Nanobody substitutions against a PadR-family regulator

The target is a transcription regulator PadR N-terminal domain-containing protein from Micromonosporaceae: MTTPRLLVLRALLADPAQERYGLELAGAAGLEPGTIYPILVAFETAGWLSSREEDVDVHAAGRPRRRYYRLTAAGETAARTALDSASARRRTANPRPAW

The starting binder is a 126-residue nanobody: EVQLVESGGGLVQAGGSLRLFCAASGFTFSRYVMAWLRQAPGKRREWVADIVLGGTPEYADSVKDRFTISRDNAKNTVSLQMNSLKPEDTAIYFCARDRGPKFVSAINVDDAYDYWGQGTQVTVSS

Co-folded model of the target and the binder:
């Protein structure tokens, strides 16, 4: 579990019921837009995310269609476990002030 | 309760610049994608730019490299810096709040947005 992946999981868990699109998630996670999509693909392949594409008339909208992602039940569990493990490891590994 | 109020429009010569502002109130501004759209006389409303929660912008091809959208979540404002203005940029400019994932489908781009300002006129003379 990499630091960029943990940042994305934290952003998703801030509102797990909310569907979010890639550019929005990159912004929320503090990541460059180009780094978000491999992470989203990996999480969707793992079954942690599901996605849907907007159904807009391209001629009427004038803007790019968005793909919205949301956490699955498995994804929410995996995300909480990963974030809890990262926090616990930090507290347990350095019980005294660390430098 | 939700209010969006645009300002900063006016008359400007081609090649000039304007900065538009949108003051937002009545909602948790920092949790929404915000957008600028415009409507020229006799044309459909078109998307110009949006800005996500973290400040990353996206632009229509026609304004890319000339316009800059930004947001200030502390002041609940969205702004649009418009440089190198052309007569084709003449329109009423609207600030809008993105409906986000609650948006299912649309015949009209307007349906992607749930709240709008009244608009501010930008007129670019040749």
């Amino acid at each position: 579990m990499t630091t960029p992946r943990l940042l994305v999981l934290r952003a998703l868990l801030a509102d797990p019921a909310q569907e979010r699109y890639g550019l929005e998630l990159a912004g929320a996670a503090g990541l460059e837009p180009g780094t978000i999509y491999p992470i989203l693909v990996a999480f969707e392949t793992a079954g942690w995310l599901s996605s849907r594409e907007e159904d807009v008339d391209v001629h009427a909208a004038g803007r790019p269609r968005r793909r919205y992602y949301r956490l699955t039940a498995a994804g929410e569990t995996a995300a909480r476990t990963a974030l809890d493990s990262a926090s616990a490891r930090r507290r347990t590994a350095n019980p005294r002030p660390a430098w | 309760e939700v209010q969006l109020v645009e300002s900063g429009g006016g008359l400007v010569q081609a090649g000039g610049s304007l900065r538009l502002f949108c003051a937002a109130s009545g909602f948790t501004f920092s949790r929404y994608v915000m957008a600028w759209l415009r409507q020229a006389p006799g044309k459909r409303r078109e998307w110009v730019a949006d800005i996500v929660l973290g400040g990353t912008p996206e632009y229509a091809d026609s304004v890319k490299d000339r316009f800059t959208i930004s947001r200030d979540n502390a002041k609940n404002t969205v702004s649009l810096q418009m440089n190198s203005l052309k007569p084709e940029d003449t329109a009423i400019y609207f600030c809008a709040r993105d409906r986000g994932p609650k948006f299912v489908s649309a015949i009209n781009v307007d349906d992607a947005y749930d709240y709008w300002g009244q608009g501010t006129q930008v007129t670019v003379s040749s």

Residues are numbered sequentially along each chain, not by an antibody scheme. The binder's CDR1 and CDR2 cover target Tyr21 and the helical residues Leu23 and Glu24, while CDR3 follows the target from Glu54 to Arg63 and also reaches Glu19 and Tyr68. Nothing here is measured: structures and outcomes alike are computed predictions. Each trial modifies the reference, the best design so far, and is compared with it.

1. V104P replaces a CDR3 valine that only grazes target Asp55. Does this variant lose affinity? No, predicted affinity is preserved, and the start remains the reference. Pro104 makes no lasting contact. Elsewhere, binder Trp47 gains a backbone hydrogen bond to target Ala61, perhaps offsetting lost contacts with target Asp15 and Tyr21.

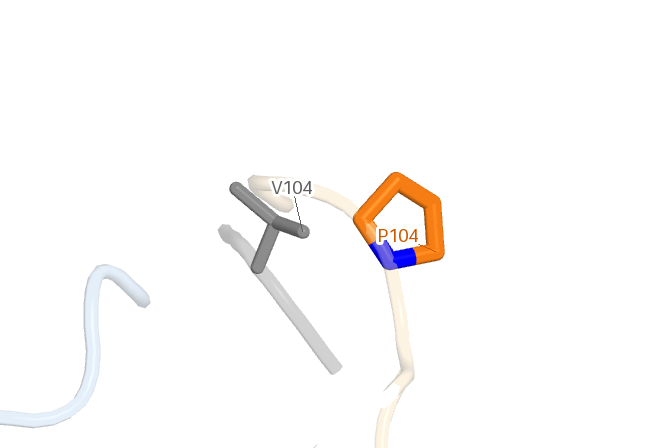
V104P is shown with the old side chain gray and the new one orange; target residues, blue in other close-ups, are too distant to appear. Throughout, dashed lines are the polar contacts of just the one model drawn; some don't hold up in repeat predictions, and the text doesn't count them.

2. V52T+P101L changes a CDR2 valine resting on target Leu23 and Glu24, and a CDR3 proline that lies against target Glu19 and Tyr68 and hydrogen-bonds through its backbone to target Arg52. Do we lose affinity? Yes, predicted affinity falls sharply. No reliable binding arrangement emerges, and either added polarity or loss of the rigid proline ring could be responsible.

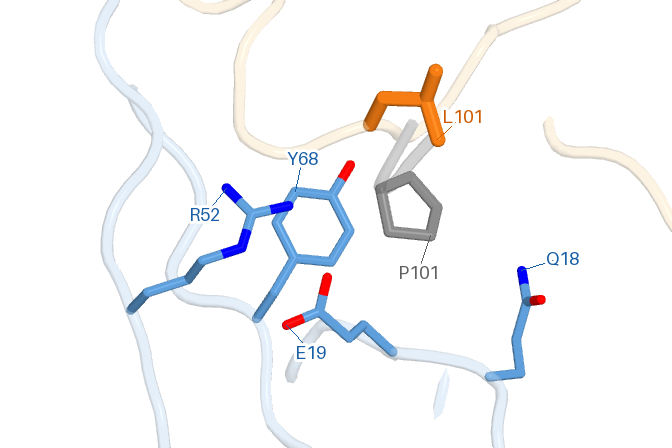
P101L is overlaid on the reference pose beside target Gln18, Glu19, Arg52 and Tyr68.

3. Could N108W, at a CDR3 asparagine that brushes target Ala60, give the binder a tighter hold? No, the modelled hold is far looser. The binder cannot be placed with confidence, possibly because this part of the loop has no room for an indole ring.

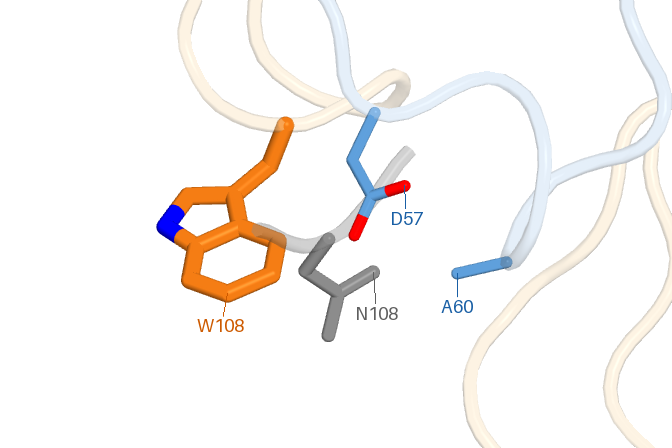
N108W appears with target Asp57 and Ala60.

4. A106F+Y113W enlarges two CDR3 residues: an alanine sharing backbone hydrogen bonds with target Asp55 and Asp57, and a tyrosine skimming target Arg63. Does it improve binding? No, predicted binding is much worse. The complex becomes uncertain, and extra bulk at either position may disturb the loop.

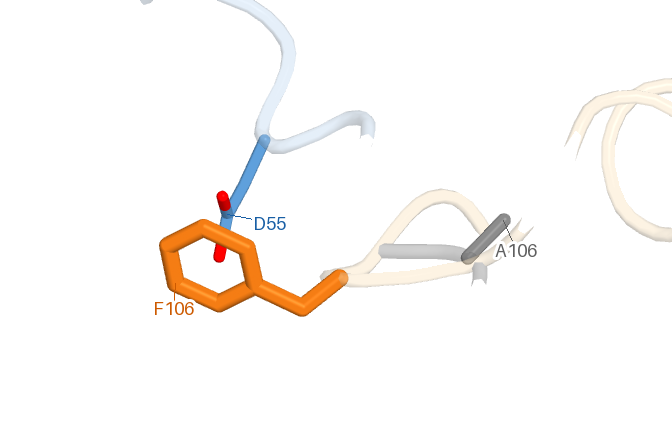
A106F is overlaid on the reference pose beside target Asp55.

5. L53K puts a positive charge where a CDR2 leucine leans on target Glu24. Does the variant lose affinity? Yes, a large loss is predicted. Lysine might seem a natural partner for glutamate, but no dependable pose results. Repulsion from nearby target Arg20 is one possible reason.

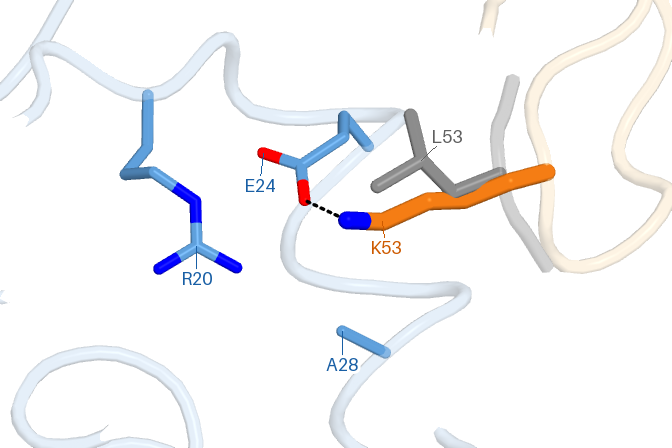
L53K appears with target Arg20, Glu24 and Ala28.

6. If we make Y113D, at the binder tyrosine that skims target Arg63, do we lose affinity? Yes, computed affinity drops steeply. Despite the chance of a salt bridge, the binder finds no clear placement. The tyrosine's slight contact does not explain this; its ring may instead support the shape of CDR3.

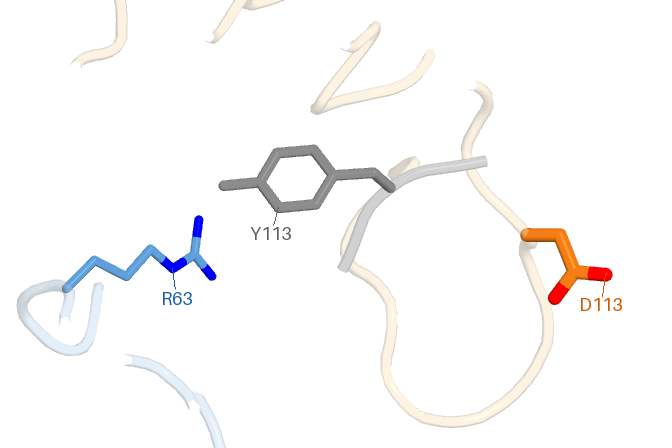
Y113D is overlaid on the reference pose beside target Arg63.

7. V52N+Y113W replaces the binder valine on target Leu23 and Glu24, along with the tyrosine beside target Arg63. Could it tighten the hold? No, a much looser hold is expected. The interface is unresolved. Asparagine may suit a leucine neighbour poorly, but Y113W also appears in trial 4, and neither substitution is isolated.

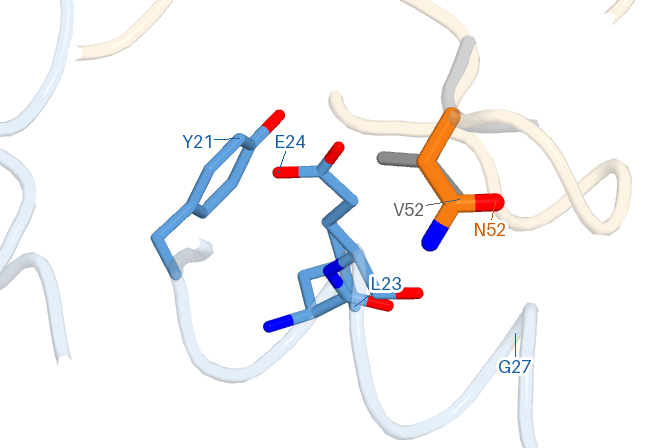
V52N is overlaid on the reference pose among target Tyr21, Leu23, Glu24 and Gly27.

8. V33L+V104L lengthens the CDR1 valine against target Tyr21 and the CDR3 valine grazing target Asp55. Does it improve binding? No, modelled binding is far worse, with no trustworthy pose. Since binder position 104 tolerates proline, crowding at position 33 is plausible, though unproven.

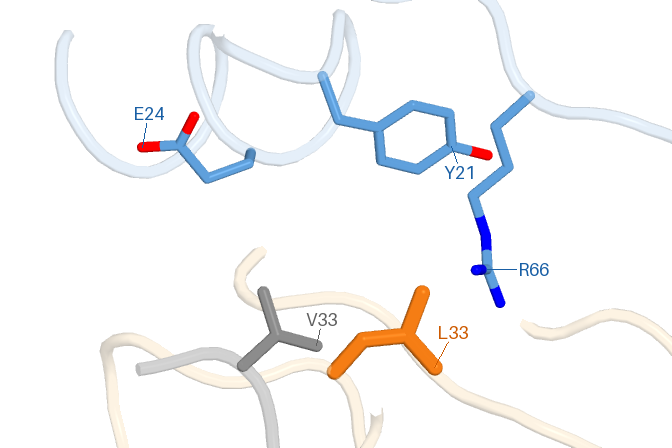
V33L appears with target Tyr21, Glu24 and Arg66.

9. V109T+A112T alters a CDR3 valine sitting on target Ala61 and an alanine just reaching target Arg63. Does this variant lose affinity? Yes, it is predicted to lose a great deal. Its contacts cannot be assigned reliably. A hydroxyl group may be costly at either position if it lacks a hydrogen-bond partner.

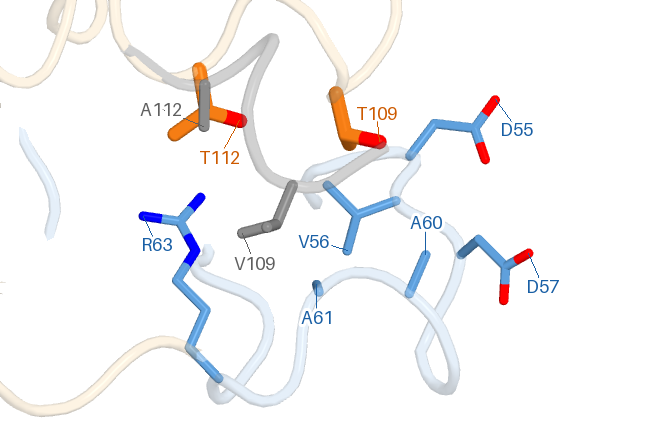
V109T+A112T is overlaid on the reference pose near target Val56, Ala60, Ala61 and Arg63.

10. If we make F103S, removing a CDR3 ring that rests on target Glu54 and Val56, do we lose affinity? No, we gain predicted affinity, and this variant becomes the reference. Ser103 only brushes target Asp55 and Val56. Binder Trp47 gains a backbone hydrogen bond to target Ala61, while binder Ala106 loses its bond to target Asp55. A small polar residue may settle more easily beside this acidic loop, although the contacts alone do not explain the gain.

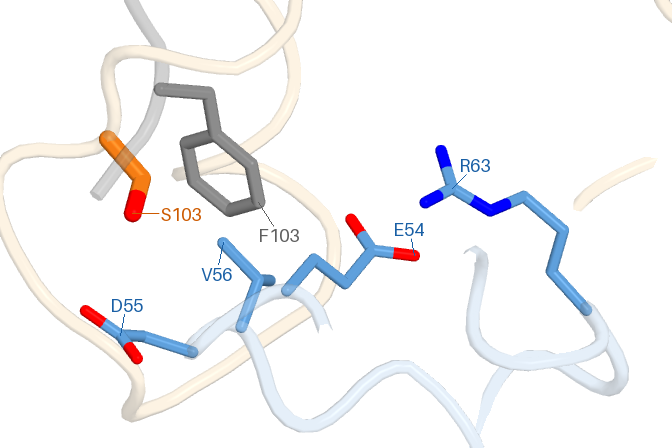
F103S appears with target Glu54, Asp55, Val56 and Arg63.

11. V33I+D111V changes the CDR1 valine, now against target Tyr21 and Glu24, and a CDR3 aspartate with no persistent target contact. Could it give a tighter hold? No, the predicted hold is far looser, and no convincing complex forms. As in trial 8, position 33 may resist enlargement, but the aspartate could also matter to loop shape.

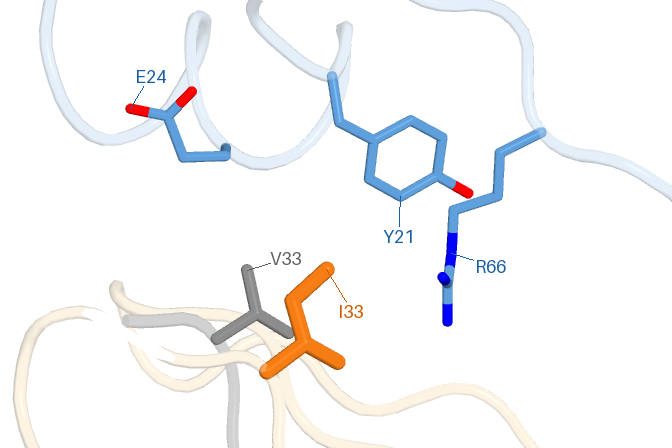
V33I appears with target Tyr21, Glu24 and Arg66.

12. L53P+A112L replaces the CDR2 leucine on target Glu24 and the CDR3 alanine lightly touching target Val56 and Arg63. Does it improve binding? Yes, predicted binding improves, and both substitutions join the reference. Leu112 nestles against target Val56 and Arg63, whereas Pro53 only grazes target Glu24. Binder Ala106 regains its backbone bond to target Asp55, though hydrogen bonds to target Ala61 and Arg63 disappear, as does the contact of binder Val33 with target Glu24. Leucine plausibly fills space that alanine leaves empty, but the credit belongs to the pair.

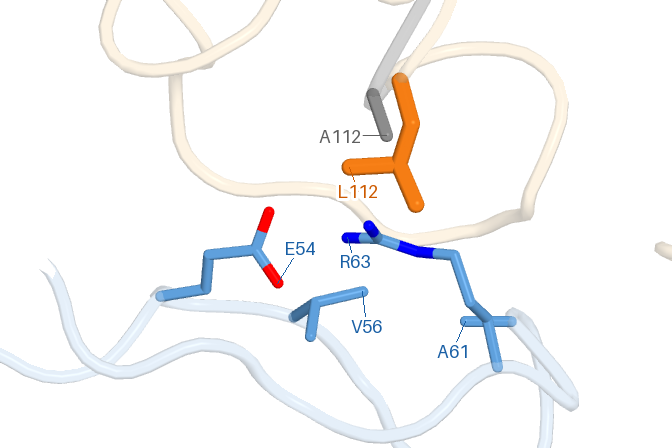
A112L appears with target Glu54, Val56, Ala61 and Arg63.

13. Y113P replaces the binder tyrosine that still makes only glancing contact with target Arg63. Does the variant lose affinity? Yes, the computed loss is large, and the pose is uncertain. Proline and aspartate both fare badly here, which suggests a structural role for the tyrosine.

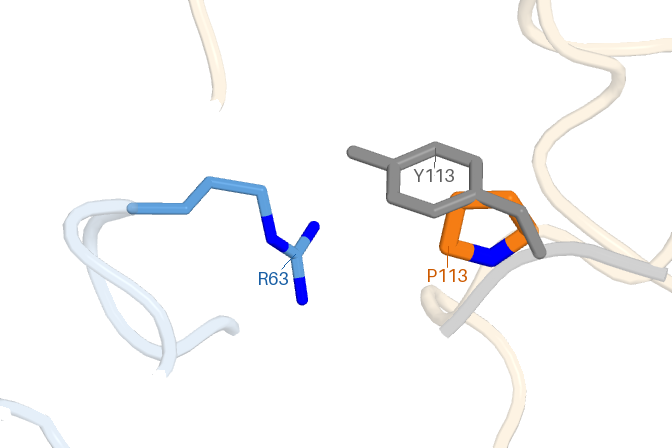
Y113P is overlaid on the reference pose beside target Arg63.

14. V52Y+V109T changes one binder valine on target Leu23 and Glu24 and another on target Ala61. Do we lose affinity? Yes, predicted affinity falls. Tyr52 keeps the old contacts, reaches target Tyr21 and hydrogen-bonds to target Arg66, while Thr109 bonds to the target backbone at Ala60 and Ala61. However, binder Ala106 loses its bond to target Asp55, and binder Leu112 shifts from target Arg63 to Ala61. The new polar contacts may not repay the cost of shedding water and rearranging CDR3.

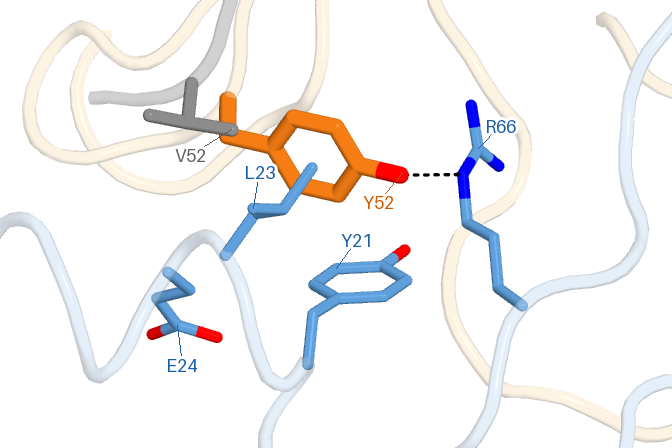
V52Y appears with target Tyr21, Leu23, Glu24 and Arg66.

15. T56I+A106R replaces a CDR2 threonine against target Leu23, and the CDR3 alanine that touches target Val56 and bonds to the target backbone at Asp55 and Asp57. Could it tighten the hold? Yes, the modelled hold is far tighter, and the pair enters the reference. Ile56 spans target Leu23, Ala26, Gly27 and Pro33, while Arg106 trades the backbone bonds for a salt bridge with target Asp55. Binder Val33 and Val52 broaden their packing, although binder Asp98 loses its salt bridge to target Arg63 and binder Ser105 its hydrogen bond to target Asp55. Covering a nonpolar patch and pairing opposite charges could both help, but their shares cannot be separated.

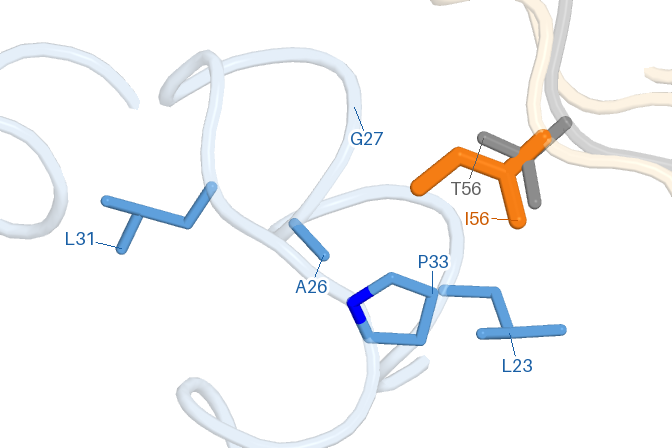
T56I appears with target Leu23, Ala26, Gly27, Leu31 and Pro33.

16. V52T+P101G alters the binder valine now touching target Tyr21, Leu23 and Glu24, and the proline contacting target Glu19, Arg52 and Tyr68. Does it improve binding? No, predicted binding is worse. Thr52 no longer reaches target Tyr21, and Gly101 keeps only the backbone bond to target Arg52. The salt bridge from binder Arg31 to target Asp15 also goes. Reduced packing and a more flexible loop are likely contributors.

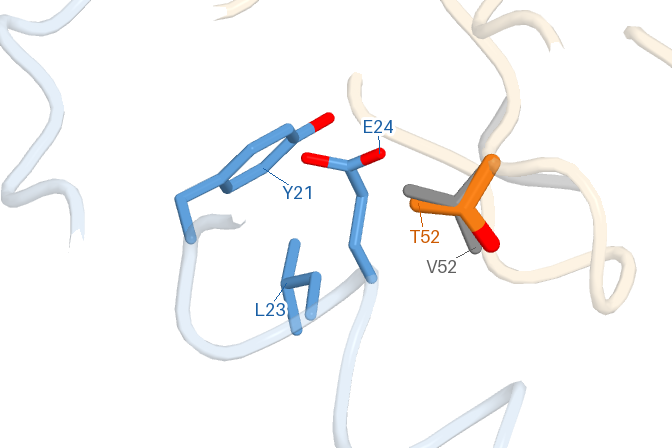
V52T appears with target Tyr21, Leu23 and Glu24.

17. V109Y puts a large ring in place of the CDR3 valine on target Ala61. Does this variant lose affinity? No, predicted affinity is about the same, and the reference stands. Tyr109 covers target Ala60 and Ala61, and binder Trp47 and Ile107 gain contact with target Gly62 and Val56, respectively. Binder Arg106 lets go of target Asp55, which may cancel those gains.

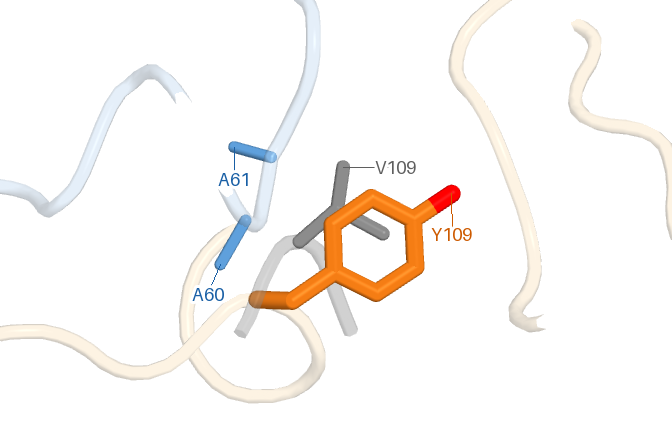
V109Y appears with target Ala60 and Ala61.

The best design overall comes from trial 15 and carries L53P+T56I+F103S+A106R+A112L. Its interface is modelled with confidence, and its predicted binding is far better than that of the start.

Its sequence is: EVQLVESGGGLVQAGGSLRLFCAASGFTFSRYVMAWLRQAPGKRREWVADIVPGGIPEYADSVKDRFTISRDNAKNTVSLQMNSLKPEDTAIYFCARDRGPKSVSRINVDDLYDYWGQGTQVTVSS

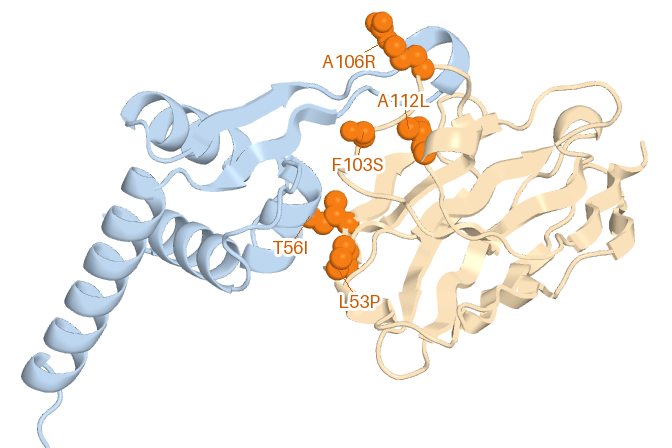
The final complex shows the target in pale blue and the binder in pale orange, with side chains that differ from the start as orange spheres.

Around target Tyr21, Leu23 and Glu24, the predictions favor branched nonpolar binder side chains: valines at 33 and 52, and an isoleucine at 56 that extends toward target Pro33. In CDR3 they favor Pro101 against target Glu19 and Tyr68, serine over phenylalanine at 103, Arg106 opposite target Asp55, and Leu112 against target Val56 and Arg63. Binder position 109 accepts valine or tyrosine over target Ala61. Support for binder Pro53, Ile56, Arg106 and Leu112 comes only from paired substitutions.

Several binder residues that are never varied complete the modelled interface. Arg31 pairs with target Asp15, Asp50 and Asp98 pair with target Arg66, Glu58 rests on target Leu23, and framework Trp47 lies against target Arg63 and Pro64.

In the binder, the predictions disfavor lysine at 53, tryptophan at 108 and replacement of Tyr113, so even a residue with little target contact can matter. Every variant that alters Val33, Val52 or Pro101 also fares worse, though always alongside a second substitution.